# Designing a nanobody against a bacterial cell wall hydrolase

The target, a bacterial cell wall hydrolase: MKVVLILDEFLKIPYNAKRYPRKKRVIDVFKGANCQLFVYEFLRCNGYDIPFDYRSSGLWEDQKFTKRVKSLKPFDILFFNKTSNSYGAHLGIYIGSDKVIHLSRVAGYAAVWGMEEFKKYDRYKYFLGAKRLKQKKV

The starting nanobody, numbered sequentially like the target: EVQLQASGGGLVQPGGSLRLSCAASGIISRIVLMSWYRQAPGKQREVVATIFKGGPTDYQDSVEGRFTISRDMAKNTVYLQMNSLKPEDTAVYFCNALAELDAFEEYWGQGTQVTVSS

A model of the two together, with the target as the first chain:
Amino acid sequence: MKVVLILDEFLKIPYNAKRYPRKKRVIDVFKGANCQLFVYEFLRCNGYDIPFDYRSSGLWEDQKFTKRVKSLKPFDILFFNKTSNSYGAHLGIYIGSDKVIHLSRVAGYAAVWGMEEFKKYDRYKYFLGAKRLKQKKV
Amino acid sequence: EVQLQASGGGLVQPGGSLRLSCAASGIISRIVLMSWYRQAPGKQREVVATIFKGGPTDYQDSVEGRFTISRDMAKNTVYLQMNSLKPEDTAVYFCNALAELDAFEEYWGQGTQVTVSS
Repeated sequence: MKVVLILDEFLKIPYNAKRYPRKKRVIDVFKGANCQLFVYEFLRCNGYDIPFDYRSSGLWEDQKFTKRVKSLKPFDILFFNKTSNSYGAHLGIYIGSDKVIHLSRVAGYAAVWGMEEFKKYDRYKYFLGAKRLKQKKV
Repeated sequence: EVQLQASGGGLVQPGGSLRLSCAASGIISRIVLMSWYRQAPGKQREVVATIFKGGPTDYQDSVEGRFTISRDMAKNTVYLQMNSLKPEDTAVYFCNALAELDAFEEYWGQGTQVTVSS
């Protein structure tokens, strides 16, 4: 009998820029998502309550639900961009072992990259930092 | 709850080959990937090669083409075949596994020394 991991199911999700966070939760993320919707739904499926629909810069500046952190832990939200500016930043989730799950147009489907892989792409070369949900996992 | 046993290190001349082994036991059905790391004296530990549960592999640029990570599913063992070894490959090598339990957990094996010297 095969063990089904949440990670494996999320790796099947294709990129779709038209499917992004909205006030009403987007149903069935597995039909496609942008990077932000992917991150929020990954967290929700892992037991987190995500009561916001921030875009990347709003999430970076948020102090209500999240905090900036220096040391990475699983489920931290990582920010990558062409510059140090948070506007339009690409999001991923740190999962441990120097690995990040994310969904990008570059990859076309969800993927797990090592942290150093992001530096190979001009669009992702700056790591702005990480944010952690203040809530504990339910 | 995952145990990793690494072996296969040794002393070898430049251009030689070694094969490292990492046997996994415990709750191995939850492992999502396994990696080899190395740490040279005075340097930070760095990932060298990774094999994902589904089969895909990734390599550090400096070892790509020379090192091959592989897996024997029946023995729950991951291998690192190291060919064309160079003095700069000298390091303690560590096996690492990432498991998806309630959260993601890392597991580390004991180091095994690889020394490449003329």

All structures here are computed, and every effect on binding is judged from those predictions rather than measured.

## R30->I and K53->Y

Are R30->I and K53->Y worth making in the binder? Probably not: binding is predicted to fall sharply. In the starting design, CDR1's R30 rests against target V3 and L5, while CDR2's K53 forms a salt bridge with target D8. Tyrosine cannot supply that charge, which may matter, but the candidate has no reliable pose to inspect.

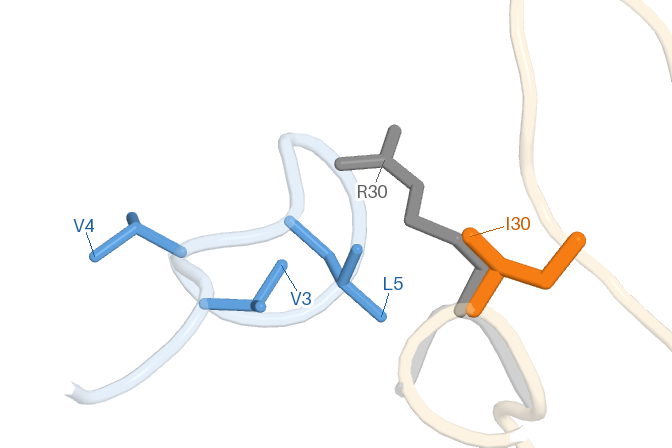
R30->I overlaid on the earlier pose near target V3, V4 and L5, with the old side chain gray, the new one orange and target residues blue. Dashes in these pictures mark polar contacts in a single prediction; the text follows the consensus of the predictions, so the two can differ.

## T50->W and L98->R

Do T50->W and L98->R make a stronger or weaker binder than the running best? Much weaker, by prediction. T50 in CDR2 hydrogen-bonds to target K99, and L98 in CDR3 lies against target I95, G96 and S97. Both replacements are bulkier and could crowd these contacts, though the model cannot place the candidate with confidence.

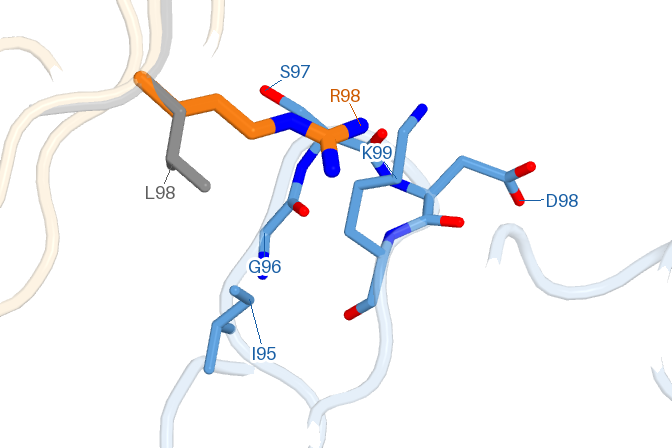
L98->R overlaid on the earlier pose, beside target I95 through K99.

## K53->R and G54->N

Is the pair K53->R and G54->N beneficial, detrimental or neutral? Beneficial for predicted binding, so it becomes the running best. R53 keeps the salt bridge to target D8, adds a hydrogen bond to the V3 backbone and leans on L5. Arginine's longer reach and extra donors plausibly help. Position 54 makes no lasting contact before or after, but its contribution is not tested separately.

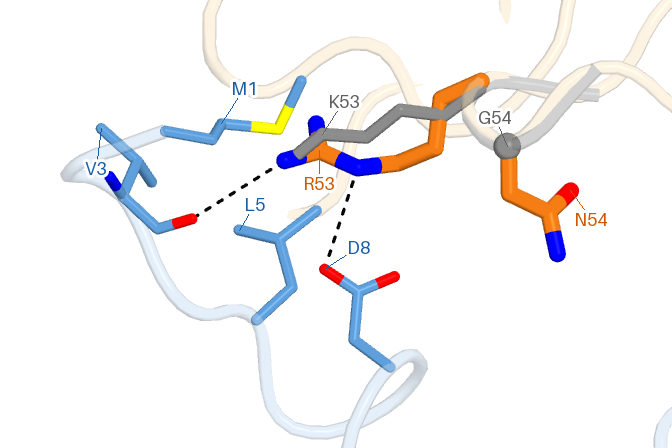
K53->R and G54->N with target V3, L5 and D8.

## N96->T and F104->Y

What happens to affinity with N96->T and F104->Y? Predicted affinity drops steeply, and no dependable pose emerges. In CDR3, N96 hydrogen-bonds to target S97, and F104 nestles among target L7, F42, P74, F75 and I95. Threonine may be too short for the bond, and tyrosine's hydroxyl may suit that hydrophobic pocket poorly.

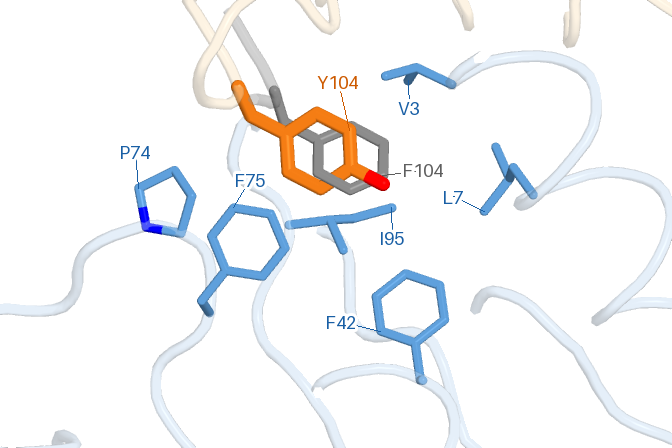
F104->Y among target L7, F42, P74, F75 and I95.

## P56->N and D102->H

Would P56->N and D102->H be worthwhile? Probably, yes: a gain in binding is predicted, and both carry forward. In CDR3, D102 offers only a backbone hydrogen bond to target K137. H102 lays its ring against that lysine and bonds to the V138 backbone, while framework Y37 gains a hydrogen bond to target D98. Position 56 has no persistent contact either way, so histidine is the likelier, though unproven, contributor.

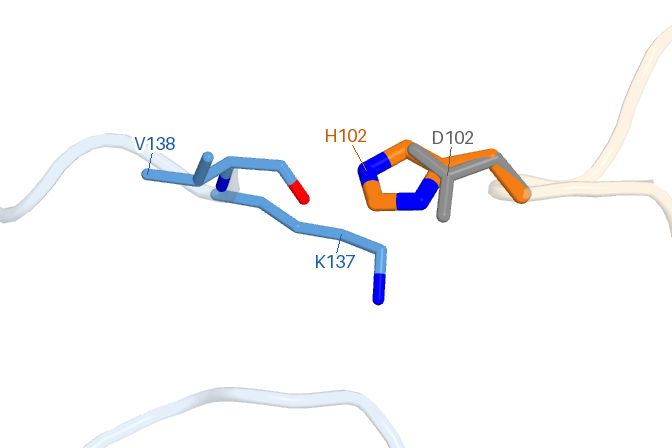
D102->H beside target K137 and V138.

## R30->S and V32->I

Is the candidate with R30->S and V32->I stronger or weaker than the running best? Far weaker, the model predicts. I32 touches target L7 just as V32 does, but S30 gives up arginine's contact with target L5. The bonds from binder R53 and H102 to the target backbone also vanish. Perhaps R30's long side chain helps seat the whole nanobody, although the larger isoleucine could also shift it.

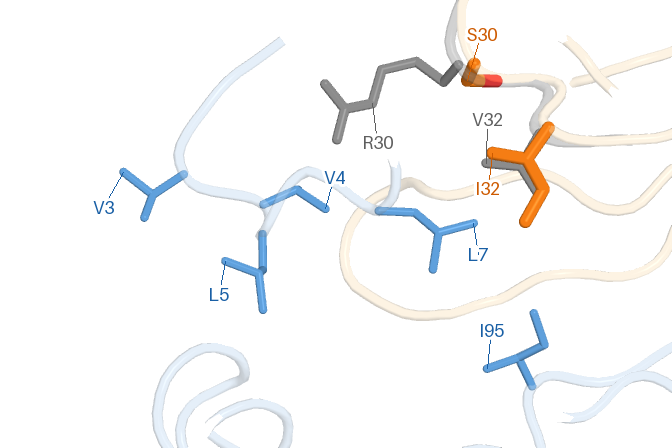
R30->S and V32->I near target V3, L5, L7 and I95.

## E100->N and F104->Y

Do E100->N and F104->Y count as beneficial, detrimental or neutral? Strongly detrimental in the prediction, with the pose left uncertain. E100 in CDR3 lies along target L5 and I6 and hydrogen-bonds to the backbone of I6 and L7. Shorter, uncharged asparagine may miss those bonds, while tyrosine again brings a hydroxyl to the hydrophobic pocket.

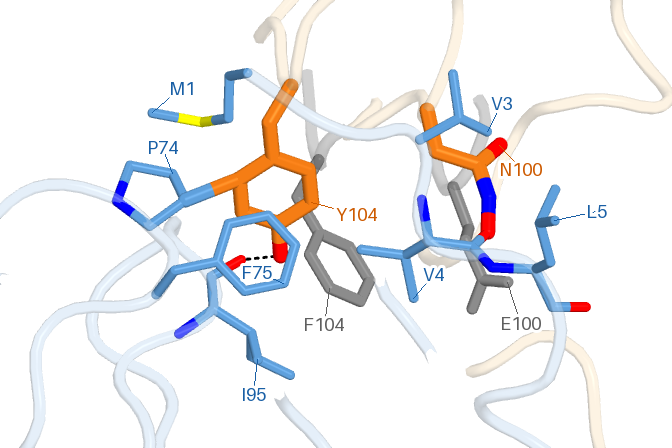
E100->N and F104->Y with target V3, L5, P74, F75 and I95.

## L33->V and L98->I

How does affinity respond to L33->V and L98->I? It is expected to fall a long way. Binder L33 presses against target K99, and binder L98 covers target I95 to S97. Both replacements stay hydrophobic but branch closer to the backbone, so shape may matter here. Without a trustworthy pose, that remains an inference.

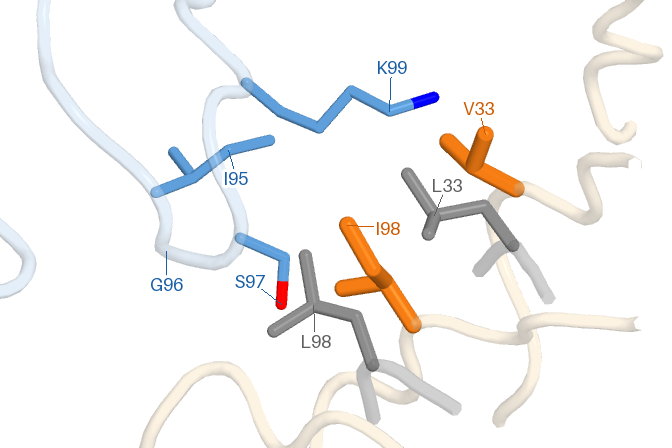
L33->V and L98->I beside target I95, G96, S97 and K99.

## S29->K and F104->Y

Is it worth trying S29->K with F104->Y? Probably not: a large loss of binding is predicted, with no settled pose. S29 in CDR1 only grazes target V3, whereas F104 fills the pocket. F104->Y has now fared badly with three different partners, which casts suspicion on the hydroxyl without isolating it.

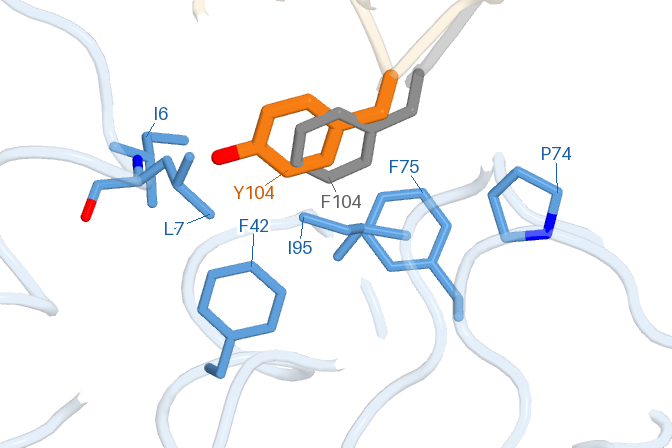
F104->Y overlaid on the earlier pose, among target L7, F42, P74, F75 and I95.

## H102->D and F104->I

Do H102->D and F104->I strengthen or weaken the binder? They are predicted to weaken it greatly, leaving no convincing pose. The first removes the histidine that contacts target K137 and V138; the second removes the pocket's aromatic ring. Earlier designs dock with D102, so poor filling by isoleucine seems the likelier problem.

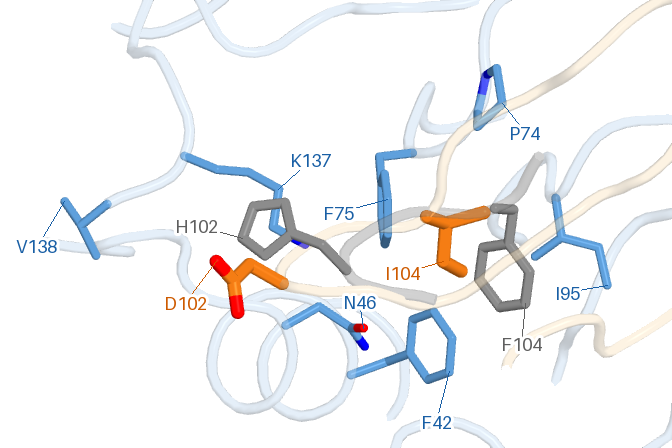
H102->D and F104->I near target F42, P74, F75, I95, K137 and V138.

## R30->G and L98->I

Are R30->G and L98->I helpful, harmful or neutral? Very harmful to predicted binding. Glycine has no side chain to replace R30 against target L5, and isoleucine reshapes the surface facing target I95 to S97. The model finds no reliable arrangement, and either mutation could be responsible.

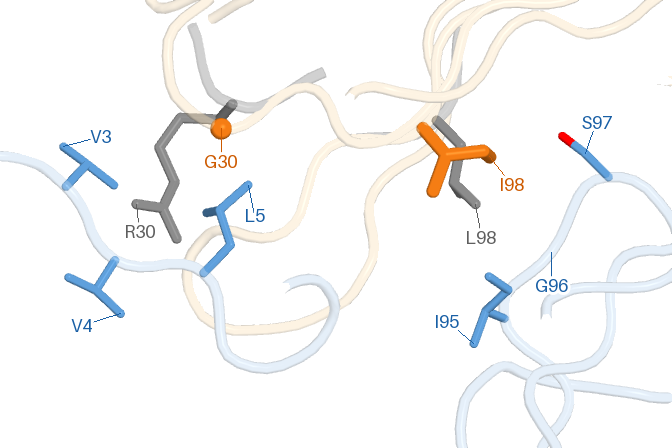
R30->G and L98->I with target V3 to L5 and I95 to S97.

## S35->N and F104->V

Where does affinity go with S35->N and F104->V? Sharply down in the model, which cannot dock the candidate convincingly. Binder S35 just brushes target K99, and asparagine needs more room there. Valine, much smaller than phenylalanine, would probably leave the hydrophobic pocket partly empty.

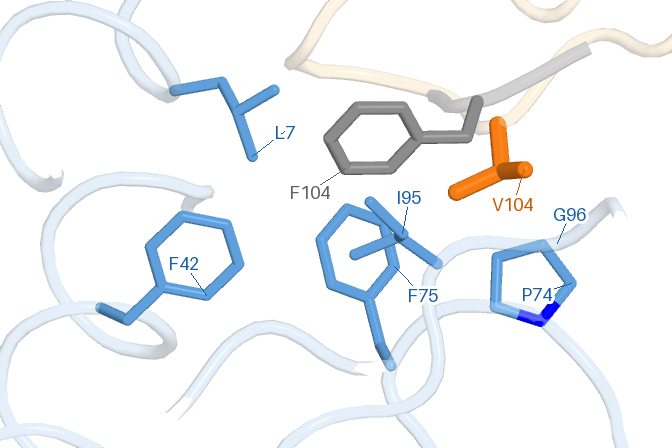
F104->V overlaid on the earlier pose, among target L7, F42, P74, F75 and I95.

## T50->Q and F52->H

Would T50->Q and F52->H pay off? Probably not: predicted binding falls heavily, and the pose is unresolved. These CDR2 residues both meet target K99, T50 with a hydrogen bond and F52 with a ring that also touches target V112. Glutamine may be too long, as tryptophan may be too large, and histidine offers less hydrophobic surface.

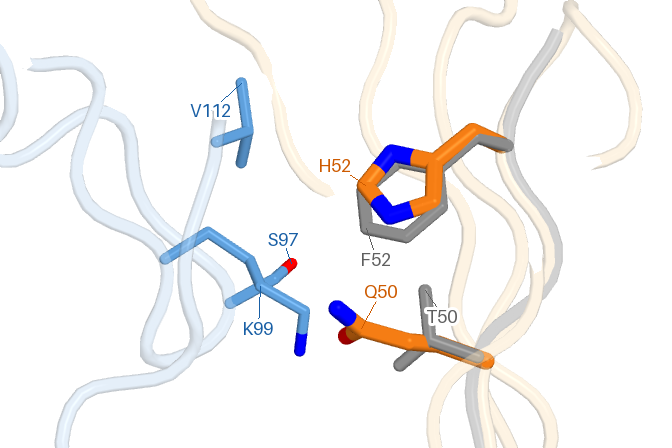
T50->Q and F52->H overlaid on the earlier pose, near target S97, K99 and V112.

## D58->E and A103->N

With D58->E and A103->N, is the binder stronger or weaker? Stronger, by prediction, and this candidate becomes the running best. D58 in CDR2 sits near the like charge of target E117. E58 does too, but its extra carbon apparently lets it reach a salt bridge with target K99 and a hydrogen bond to the G114 backbone.

Binder position 103 only skims target F75 and K137 with either residue. Elsewhere, binder S29 settles against target V3, and binder E106 loses one hydrogen bond to target S97. The contacts point to E58, though the two mutations are only tested together.

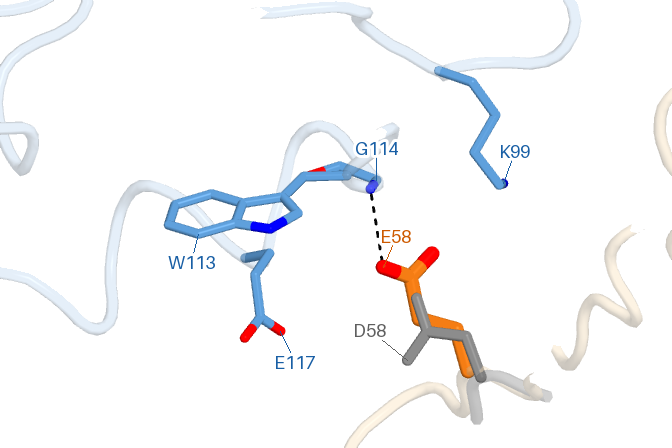
D58->E beside target K99, W113, G114 and E117.

## R53->E and E106->K

Are R53->E and E106->K beneficial, detrimental or neutral? Severely detrimental, as modelled, with no credible pose. Position 53 now offers a negative charge where arginine pairs with acidic target D8. E106 in CDR3 lies against target G96 and S97 and bonds to the S97 backbone; lysine's side chain cannot accept a hydrogen bond. Either charge reversal could be costly.

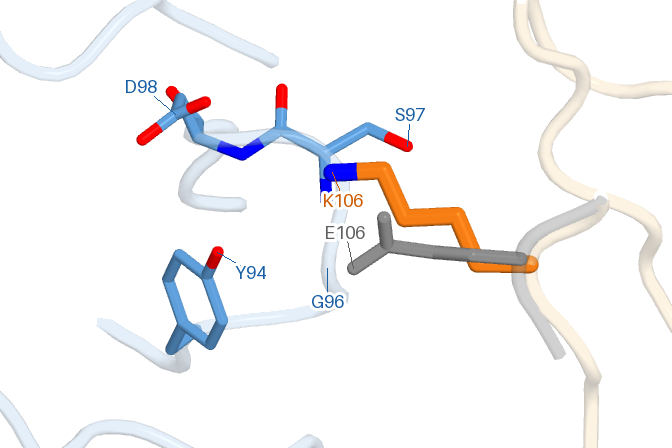
E106->K overlaid on the earlier pose, near target Y94, G96, S97 and D98.

## F52->W and N103->G

What do F52->W and N103->G do to affinity? They lower it greatly in the prediction. W52 still meets target K99 and V112, and G103 remains marginal. Binder R30 regains target V3 and E106 regains its bond to target S97, but S29 loses its packing on target V3, and the bonds from Y37 to target D98 and E58 to target G114 disappear. A bulkier ring or a looser CDR3 might shift the fit, but the contacts do not fully explain so large a drop.

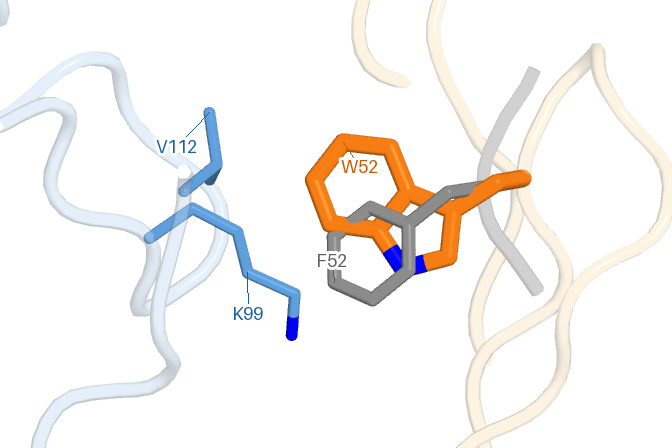
F52->W against target K99 and V112.

## L33->S and L98->I

Is there a case for L33->S and L98->I? Probably not: binding is expected to fall steeply, with no firm pose. Serine, like valine, may be too short to replace L33 against target K99. L98->I again alters the fit against target I95 to S97, and all three candidates carrying it fare badly, though it never appears alone.

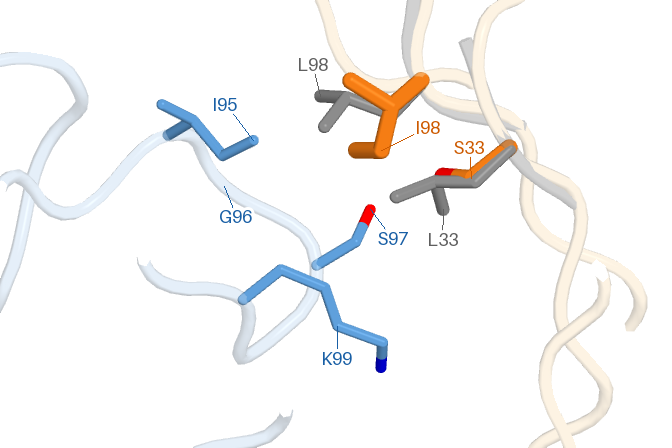
L33->S and L98->I overlaid on the earlier pose, beside target I95, G96, S97 and K99.

## The overall best design

The best design carries K53->R, G54->N, P56->N, D58->E, D102->H and A103->N. It has a confidently modelled interface and is predicted to bind far better than the start.

Its sequence: EVQLQASGGGLVQPGGSLRLSCAASGIISRIVLMSWYRQAPGKQREVVATIFRNGNTEYQDSVEGRFTISRDMAKNTVYLQMNSLKPEDTAVYFCNALAELHNFEEYWGQGTQVTVSS

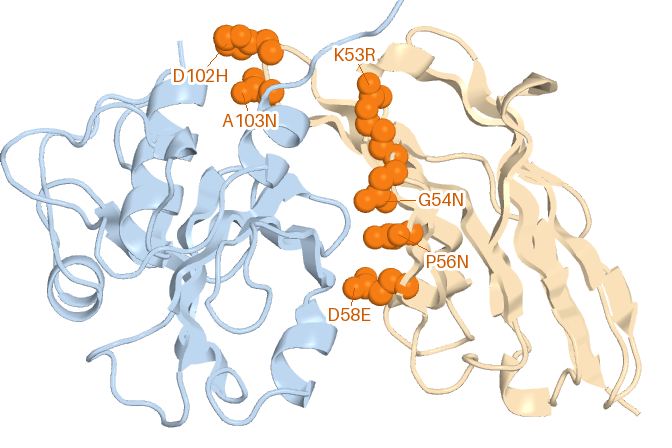
The final complex, with the target pale blue, the binder pale orange and side chains that differ from the start as orange spheres.

## What this target wants from a binder

The predictions favor keeping the CDR3 core: phenylalanine at 104 in the hydrophobic pocket, leucine at 98 against target I95 to S97, and hydrogen bonds from N96, E100, E106 and framework Y37. They also favor binder L33, T50 and F52 around target K99, and a long side chain such as R30 against target L5.

The predicted gains accompany side chains that reach further around this core: arginine at 53 for target D8 and V3, glutamate at 58 for target K99 and G114, and histidine at 102 for target K137 and V138.

The predictions disfavor tyrosine or smaller aliphatic residues at 104, replacing either leucine, shortening R30, enlarging T50, swapping F52's ring and reversing the charges at 53 and 106. Because every mutation is tested in a pair, these preferences are firmest where the same position fares alike with different partners.